The target is a polyketide synthase dehydratase domain-containing protein from Gammaproteobacteria.

Target sequence: MRFSIPPDHPSLPGHFPGRPVVPGVVVLEHVVAAIEALHGALPPLRLPQVKFVQPLLPGQEAEIVLDAQPAARRWRFRVLRGDVLVANGEVVAREVAA

Starting antibody Fv, numbered sequentially along each chain: VH: QVQLTESGPGLVAPSQSLSITCTVSGFLRNLRVLHWVRQPPGKGLEWLVVIPGYGPFSYNSALKSRLSISKDNSKSQVFLKMNSLQTDDTAMYYCARLYPLDYWGQGTTLTVSS VL: DIELTQSPATLSVTPGDSVSLSCRASQSISSFLHWYQQKSHESPRLLIKYASELNSGIPSRFSGSGSGTDFTLSINSVETEDFGMYFCQQSRQLPITFGGGTKLEIK

Predicted structure:
């Protein structure tokens, strides 16, 4: 599950002038999209733990690795740039009342 | 009931482009998590693309350069566009939810022939 | 990409027989495997999800087992309505992939 953010992406102006860095929310959008693509439409998601370890620059390819526990409605994720950990955390789907 | 209905041009010449429409009716009002899947005559199923409820689309990498997806939520429609058609693009095209609760359209046949 | 290899390609049986269909993944997919049935001139329908969970409305003569790379769809006492194609599909990672199918036909 790979992605890269193009240099002209709308999220980059203002983040940061002269030194564009992919915003953390854009990285998380891709994580959530990968989960929904694989596991279908889910109830609203929570991110109880998210850690951004290294920056992701425009044009760099990143890979999303999921460790899914669908019965518990939990997905652990890592976002990798080659061997470098960019971000990791956990996504949890809320329970839908019966 | 949720219903998915595909519509398309039927017959197209090689090297041309097509647009196939999936229309959603019933309880699935948001076009959350739909797939396009095709099946050549007498053959197996090939996944093309998934449209998630949130975030970017994911494509079959072998076809990504020829595929374009758009949606119109006000009309409950998803559009599959494919260019540079070849005879091996001849197939039944489905829009679907695959799992954990599946919904399939009836499919629409595309024939690519001179 | 994760390749799914289904065997046998064709299985000829008499109604009342019990059968097993195999799906083998090129790498571990945990339990993220689903089974579909496609009858002649029909769209596919989901039979088994997550390797072993019977989909709503599917007869209990269908069951699934396996984890990792080796998966089995079992039909206990085949009925005439069961003849058709069976496909496995993995959801462990993108791209989503299907097996080549097993044709269940009357002997």
């Amino acid at each position: 599950m790979r992605f890269s953010i193009p240099p002209d992406h709308p999220s980059l102006p203002g983040h940061f002038p002269g030194r564009p860095v992919v915003p953390g929310v854009v990285v998380l959008e891709h994580v959530v999209a990968a989960i929904e693509a694989l596991h279908g439409a889910l109830p609203p998601l929570r991110l109880p733990q998210v850690k951004f370890v290294q920056p992701l620059l425009p044009g760099q390819e990143a890979e999303i690795v999921l460790d899914a526990q669908p019965a518990a409605r939990r997905w652990r994720f890592r976002v990798l740039r080659g061997d470098v950990l960019v971000a990791n955390g956990e996504v949890v789907a809320r329970e839908v009342a019966a | 009931q949720v219903q998915l209905t595909e519509s398309g041009p039927g017959l197209v010449a090689p090297s041309q482009s097509l647009s196939i429409t999936c229309t959603v009716s019933g309880f699935l009002r948001n076009l959350r998590v739909l797939h396009w899947v095709r099946q050549p005559p007498g053959k197996g199923l090939e996944w093309l693309v998934v449209i998630p409820g949130y975030g970017p689309f994911s494509y079959n990498s072998a076809l990504k350069s020829r595929l374009s997806i758009s949606k119109d939520n006000s009309k409950s429609q998803v559009f599959l566009k494919m260019n540079s058609l070849q005879t091996d693009d001849t197939a039944m095209y489905y829009c679907a939810r695959l799992y954990p609760l599946d919904y399939w359209g009836q499919g629409t046949t595309l024939t690519v022939s001179s | 990409d994760i390749e799914l290899t289904q065997s046998p390609a064709t299985l000829s049986v008499t109604p009342g027989d019990s059968v097993s269909l195999s799906c083998r993944a090129s790498q571990s997919i945990s339990s993220f495997l689903h089974w579909y049935q496609q009858k002649s001139h029909e769209s596919p329908r989901l039979l088994i999800k997550y390797a072993s969970e019977l989909n709503s409305g599917i007869p209990s003569r269908f069951s699934g087992s396996g984890s990792g790379t080796d998966f089995t769809l079992s039909i206990n006492s085949v009925e005439t309505e069961d003849f058709g194609m069976y496909f496995c599909q993995q959801s462990r990672q993108l791209p989503i992939t299907f097996g080549g199918g097993t044709k269940l036909e009357i002997k």

All structures and binding outcomes here are computed predictions, not measurements.

## Round 1: Heavy-chain 33 and CDR-L3

Heavy-chain Val33Glu is combined with light-chain Ser91Phe, Gln93Lys and Leu94Phe. Val33 packs against target Glu36, Gly40 and Ala41, and Leu94 against target Met1, Ala37 and Leu38, while Ser91 and Gln93 only graze Leu38. Predicted binding is weaker, and the starting design remains the parent sequence. No reliable pose emerges, but a new carboxylate beside target Glu36 is one plausible liability.

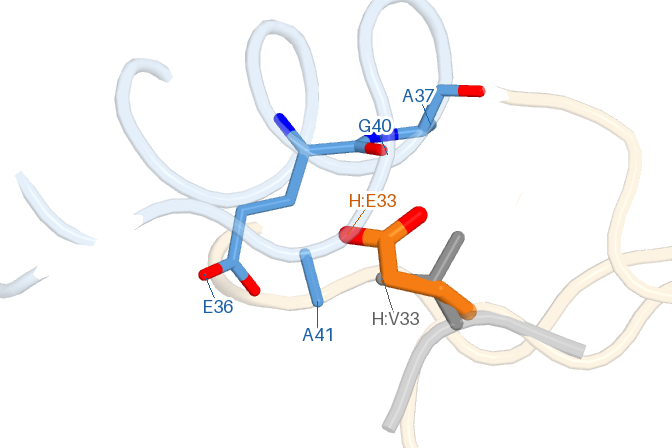
Heavy-chain Val33Glu is overlaid on the parent pose near target Glu36, Ala37, Gly40 and Ala41, with the old side chain gray, the new one orange and target residues blue. Here and below, any dashes link polar atoms that lie close in one sampled model; the text counts only contacts that most of the models share.

## Round 2: Heavy-chain 50 and 52

Heavy-chain Val50Trp and Pro52Lys replace a valine resting on target Ala37 and a proline brushing target Ala33 and Glu36. The pair is predicted to diminish binding and is dropped. The model cannot place the variant with confidence; two larger side chains may crowd the target helix.

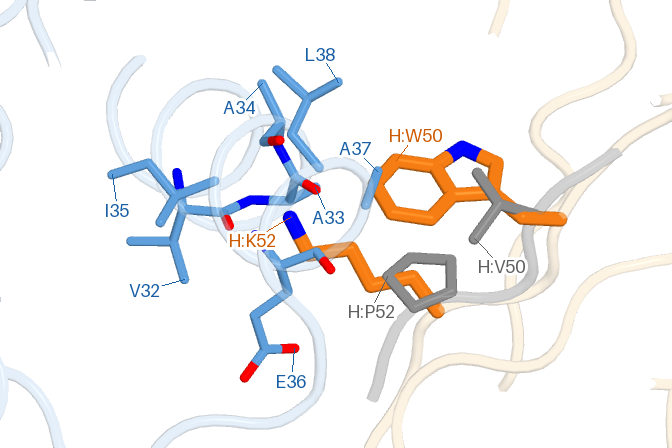
Heavy-chain Val50Trp and Pro52Lys are overlaid on the parent pose beside target Val32 through Leu38.

## Round 3: Three loops together

Heavy-chain Val50Glu, Pro56Leu and Tyr99Phe accompany light-chain Ser91Asn. Val50 contacts target Ala37, and Pro56 contacts target His30 and Ala33. Tyr99 packs on target Leu38 and hydrogen-bonds to its backbone, whereas Ser91 scarcely reaches it. Predicted binding is weaker, so the parent sequence stands. The pose is uncertain, although placing a charge against nonpolar target Ala37 could be costly.

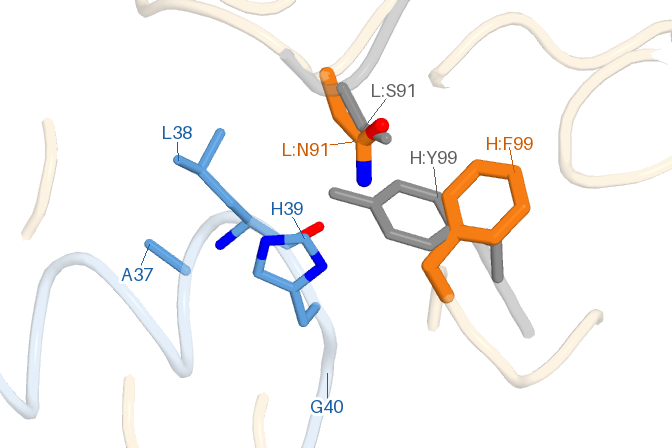
Heavy-chain Tyr99Phe and light-chain Ser91Asn are overlaid on the parent pose near target Ala37 through Gly40.

## Round 4: Heavy-chain 56 and 99, light-chain 91 and 92

Heavy-chain Pro56Leu and light-chain Ser91Asn return, now with heavy-chain Tyr99Pro and light-chain Arg92Ser. Beyond the contacts just described, Arg92 hydrogen-bonds to the backbone of target Leu66. This combination is predicted to boost binding and becomes the parent sequence.

Leu56 keeps the packing on target His30 and Ala33. Pro99 and Ser92 give up their predecessors' hydrogen bonds, but Asn91 forms one to the target Leu38 backbone. Its amide may take over the role of Tyr99, though no mutation can be credited individually.

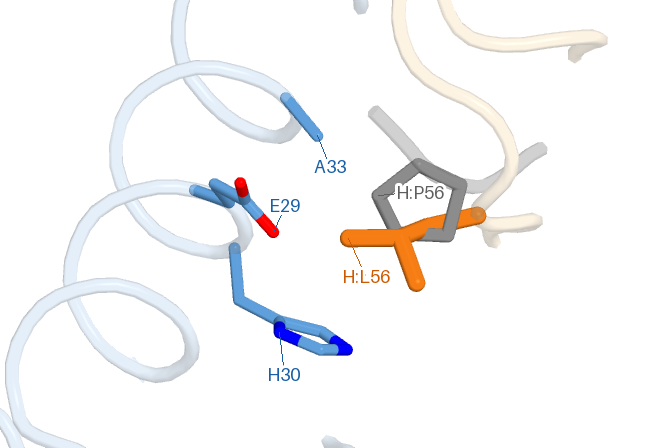
Heavy-chain Pro56Leu is shown with target Glu29, His30 and Ala33.

## Round 5: Heavy-chain 54 and the light-chain loops

Heavy-chain Tyr54Trp joins light-chain Ser31Glu, Asn91Arg and Ser92Thr. Tyr54 now lies against target Val32, and Asn91 bonds to the target Leu38 backbone; Ser31 and Ser92 skim target Pro70 and Leu38, respectively. The set gives weaker predicted binding and is discarded. Without a dependable pose the cause is open, but arginine may be too long to reproduce the Asn91 bond.

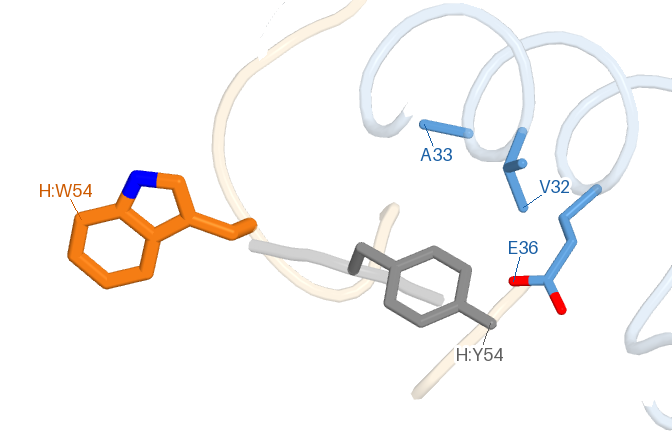
Heavy-chain Tyr54Trp is overlaid on the parent pose near target Val32, Ala33 and Glu36.

## Round 6: Heavy-chain 52 and light-chain 30

Heavy-chain Pro52Ala and light-chain Ser30Asn alter marginal contacts with target Ala33 and Pro70, respectively. Predicted binding is stronger, and both are carried forward. The pose shifts: Asn30 packs on target Pro70, heavy-chain Tyr54 gains target Glu29 and His30, and heavy-chain Val33 replaces Val50 against target Ala37. Ala52 itself makes little contact, so removing the proline may help by letting CDR-H2 resettle.

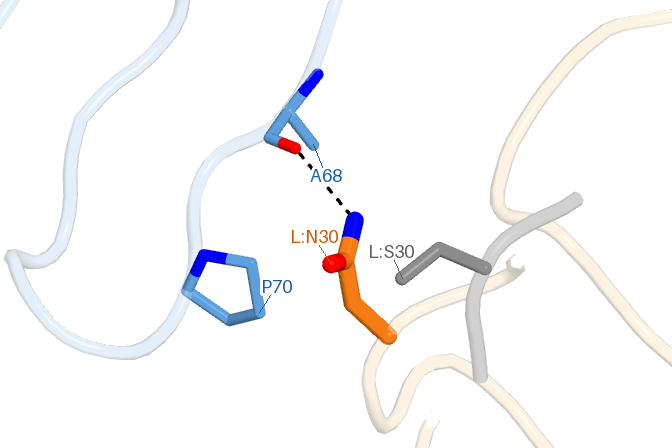
Light-chain Ser30Asn is shown with target Ala68 and Pro70.

## Round 7: Heavy-chain 52 and 100

The mutations are heavy-chain Ala52Val and Pro100Leu. Ala52 lightly touches target Met1 and Ala37, while Pro100 packs on target His39 and Gly40. Together they are predicted to diminish binding, and neither is kept. Val52 packs on target Ala33 and Ala37, but Leu100 retains only His39, and heavy-chain Phe57 loses a backbone hydrogen bond with target Arg2 as the pose moves. The added bulk may displace the antibody.

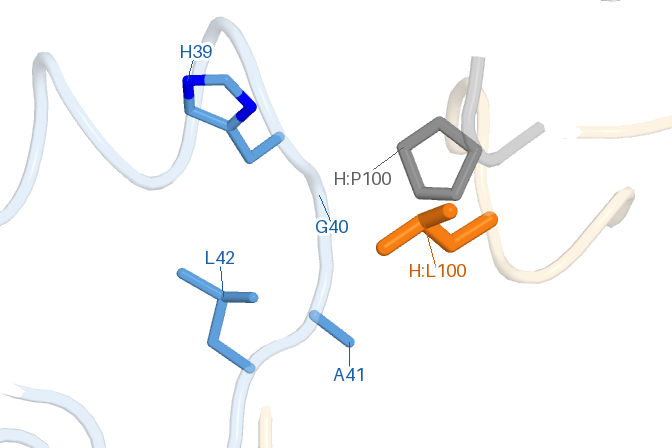
Heavy-chain Pro100Leu is shown with target His39 through Leu42.

## Round 8: Position 32 in both chains

Heavy-chain Arg32Lys changes a residue with no persistent contact in this parent, and light-chain Phe32Pro removes a ring lying against target His39, Ala68 and Pro70. Predicted binding is weaker, leaving the parent sequence in place. Pro32 reaches only target Pro70, and light-chain Tyr50 loses its hydrogen bond to the target His39 backbone. Loss of the broad aromatic face is the likelier cause.

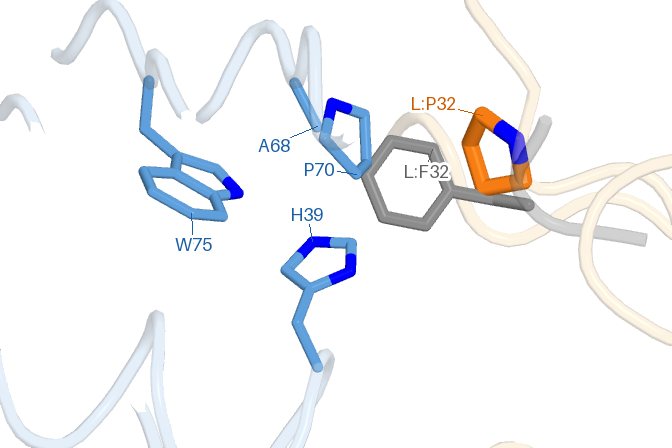
Light-chain Phe32Pro is shown with target His39, Ala68, Pro70 and Trp75.

## Round 9: Heavy-chain 99

Heavy-chain Pro99Ala replaces a residue that just brushes target Leu38 and His39. On its own, it is predicted to boost binding, and it enters the parent sequence. Ala99 sits loosely along target Glu36 through Ala41, while the backbones of light-chain Asn91 and Ser92 gain hydrogen bonds to target His39. The benefit seems indirect, with a small, less constrained residue allowing CDR-L3 to engage.

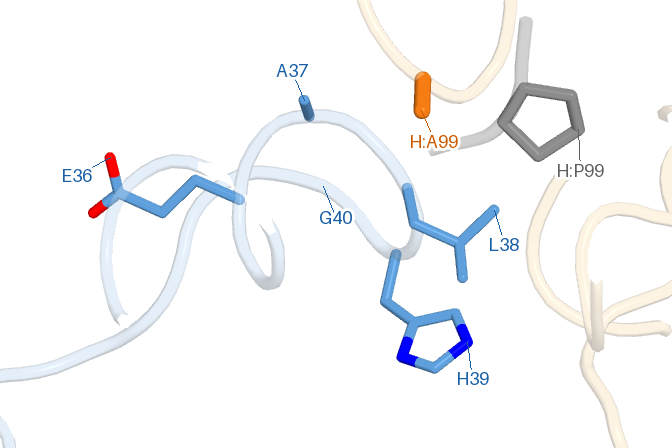
Heavy-chain Pro99Ala is shown with target Glu36 through Gly40.

## Round 10: Light-chain 91

Light-chain Asn91Ser restores the starting residue at a position now hydrogen-bonded to target Leu38 and His39. Predicted binding is far weaker, so asparagine stays. Serine still bonds to the Leu38 backbone, but positions 91 and 92 both lose their bonds to His39, and light-chain Asn30 leaves target Pro70. Asparagine therefore appears to organize its surroundings beyond supplying one bond.

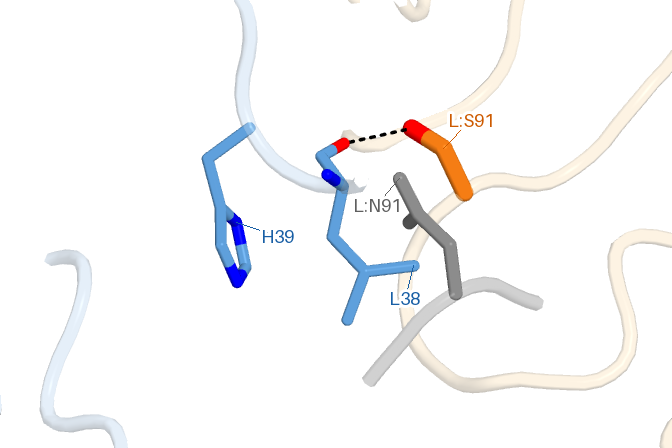
Light-chain Asn91Ser is shown with target Leu38 and His39.

## Round 11: Light-chain 92

Light-chain Ser92Ile changes the other CDR-L3 residue whose backbone bonds to target His39. The mutation is predicted to diminish binding and is set aside. Ile92 packs on target Ala68, and heavy-chain Ala99 gains contacts, yet both CDR-L3 bonds to His39 disappear. The extra packing apparently does not repay that loss.

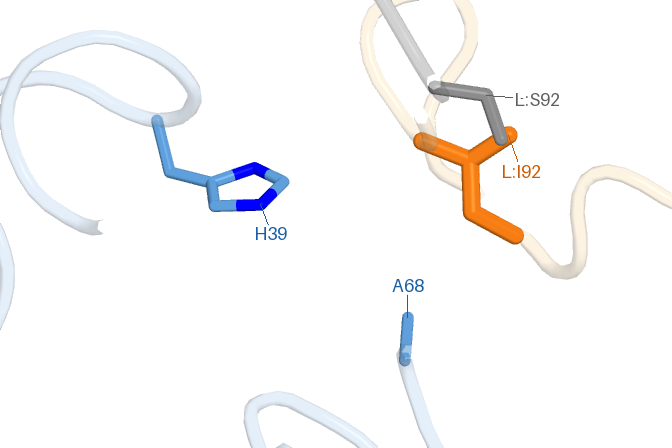
Light-chain Ser92Ile is shown with target His39 and Ala68.

## Round 12: Heavy-chain 56 and light-chain 50, 91 and 92

Heavy-chain Leu56Lys is tested with light-chain Tyr50Trp, Asn91Asp and Ser92Asp. Leu56 nestles among target Met1, Phe3, His30, Ala33 and Ala34, and all three light-chain residues hydrogen-bond to target His39. Predicted binding is much weaker, and the parent sequence is retained. No credible pose is found. Lysine probably suits the largely nonpolar patch poorly, and an aspartate side chain cannot donate a hydrogen bond as asparagine does.

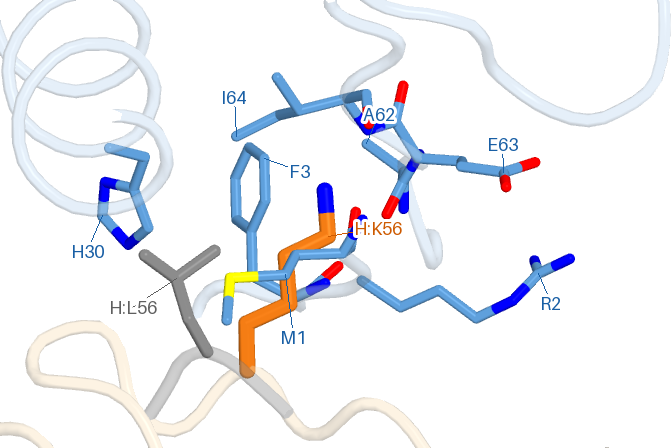
Heavy-chain Leu56Lys is overlaid on the parent pose near target Met1, Arg2, Phe3, His30 and Ile64.

## Round 13: Heavy-chain 57 and 99, light-chain 30 and 93

Heavy-chain Phe57Met and Ala99Ile accompany light-chain Asn30Met and Gln93Ala. Phe57 packs on target Arg2 and pairs with its backbone, Ala99 skirts target Glu36 through Ala41, Asn30 meets target Pro70, and Gln93 grazes target Leu38. The variant has weaker predicted binding and is not adopted. Met57 keeps the backbone bond but loses the packing, and light-chain Ser92 releases target His39. Either loss could contribute, the latter perhaps reflecting bulk at heavy-chain 99.

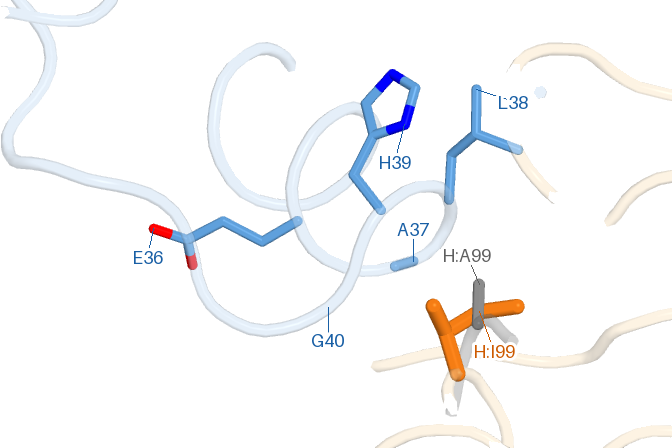
Heavy-chain Ala99Ile is shown with target Glu36 through Gly40.

## Round 14: Heavy-chain 54 and 57

Heavy-chain Tyr54Leu and Phe57Tyr exchange two aromatic residues. Tyr54 packs on target Glu29, His30 and Ala33, with its backbone bonded to His30, and Phe57 engages target Arg2. Predicted binding is stronger, making this the parent sequence. All those contacts survive, Tyr57 adds a hydrogen bond to target Glu61, and heavy-chain Ser58 settles against target Met1. The new hydroxyl is a plausible contributor, although the mutations are not tested separately.

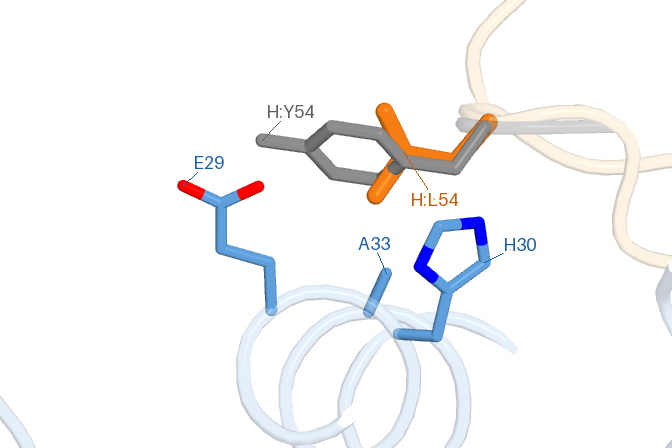
Heavy-chain Tyr54Leu is shown with target Glu29, His30 and Ala33.

## Round 15: Heavy-chain 58

Heavy-chain Ser58Ala removes the hydroxyl from a residue resting on target Met1. Predicted binding is essentially unchanged, and serine is retained. Alanine makes the same contact, suggesting that the hydroxyl adds little.

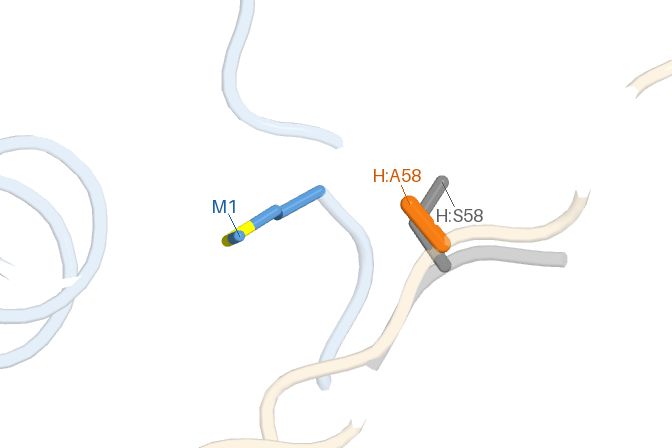
Heavy-chain Ser58Ala is shown with target Met1.

## What the predictions favor

The best design is that of round 14, with a confidently modeled interface and far stronger predicted binding than the start. It carries heavy-chain Pro52Ala, Tyr54Leu, Pro56Leu, Phe57Tyr and Tyr99Ala, and light-chain Ser30Asn, Ser91Asn and Arg92Ser.

Final sequence: VH: QVQLTESGPGLVAPSQSLSITCTVSGFLRNLRVLHWVRQPPGKGLEWLVVIAGLGLYSYNSALKSRLSISKDNSKSQVFLKMNSLQTDDTAMYYCARLAPLDYWGQGTTLTVSS VL: DIELTQSPATLSVTPGDSVSLSCRASQSINSFLHWYQQKSHESPRLLIKYASELNSGIPSRFSGSGSGTDFTLSINSVETEDFGMYFCQQNSQLPITFGGGTKLEIK

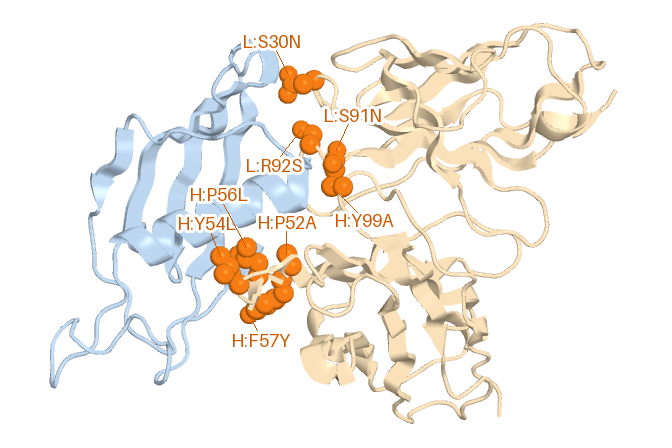
The final complex is shown with the target pale blue, the antibody pale orange and side chains differing from the start as orange spheres.

The predictions favor a binder that holds two neighboring target regions. At target Leu38 and His39, they favor precise hydrogen bonding from light-chain Asn91, Ser92 and Tyr50, supported by an aromatic light-chain Phe32 against target His39 and Pro70. Single mutations give the firmest evidence, preferring asparagine to serine at light-chain 91, serine to isoleucine at light-chain 92, and alanine to proline at heavy-chain 99.

Across the target's N-terminus and the helix bearing His30 and Ala33, they favor nonpolar packing by heavy-chain Leu54 and Leu56, with heavy-chain Tyr57 engaging target Arg2 and Glu61. Heavy-chain Arg32 adds a salt bridge to target Glu36, and heavy-chain 58 accepts serine or alanine.

Combined mutations suggest, less firmly, avoiding bulk at heavy-chain 52 and 99 and charge at heavy-chain 33, 50 and 56 or light-chain 91. Above all, the predictions disfavor trading the hydrogen bonds around target His39 for extra packing.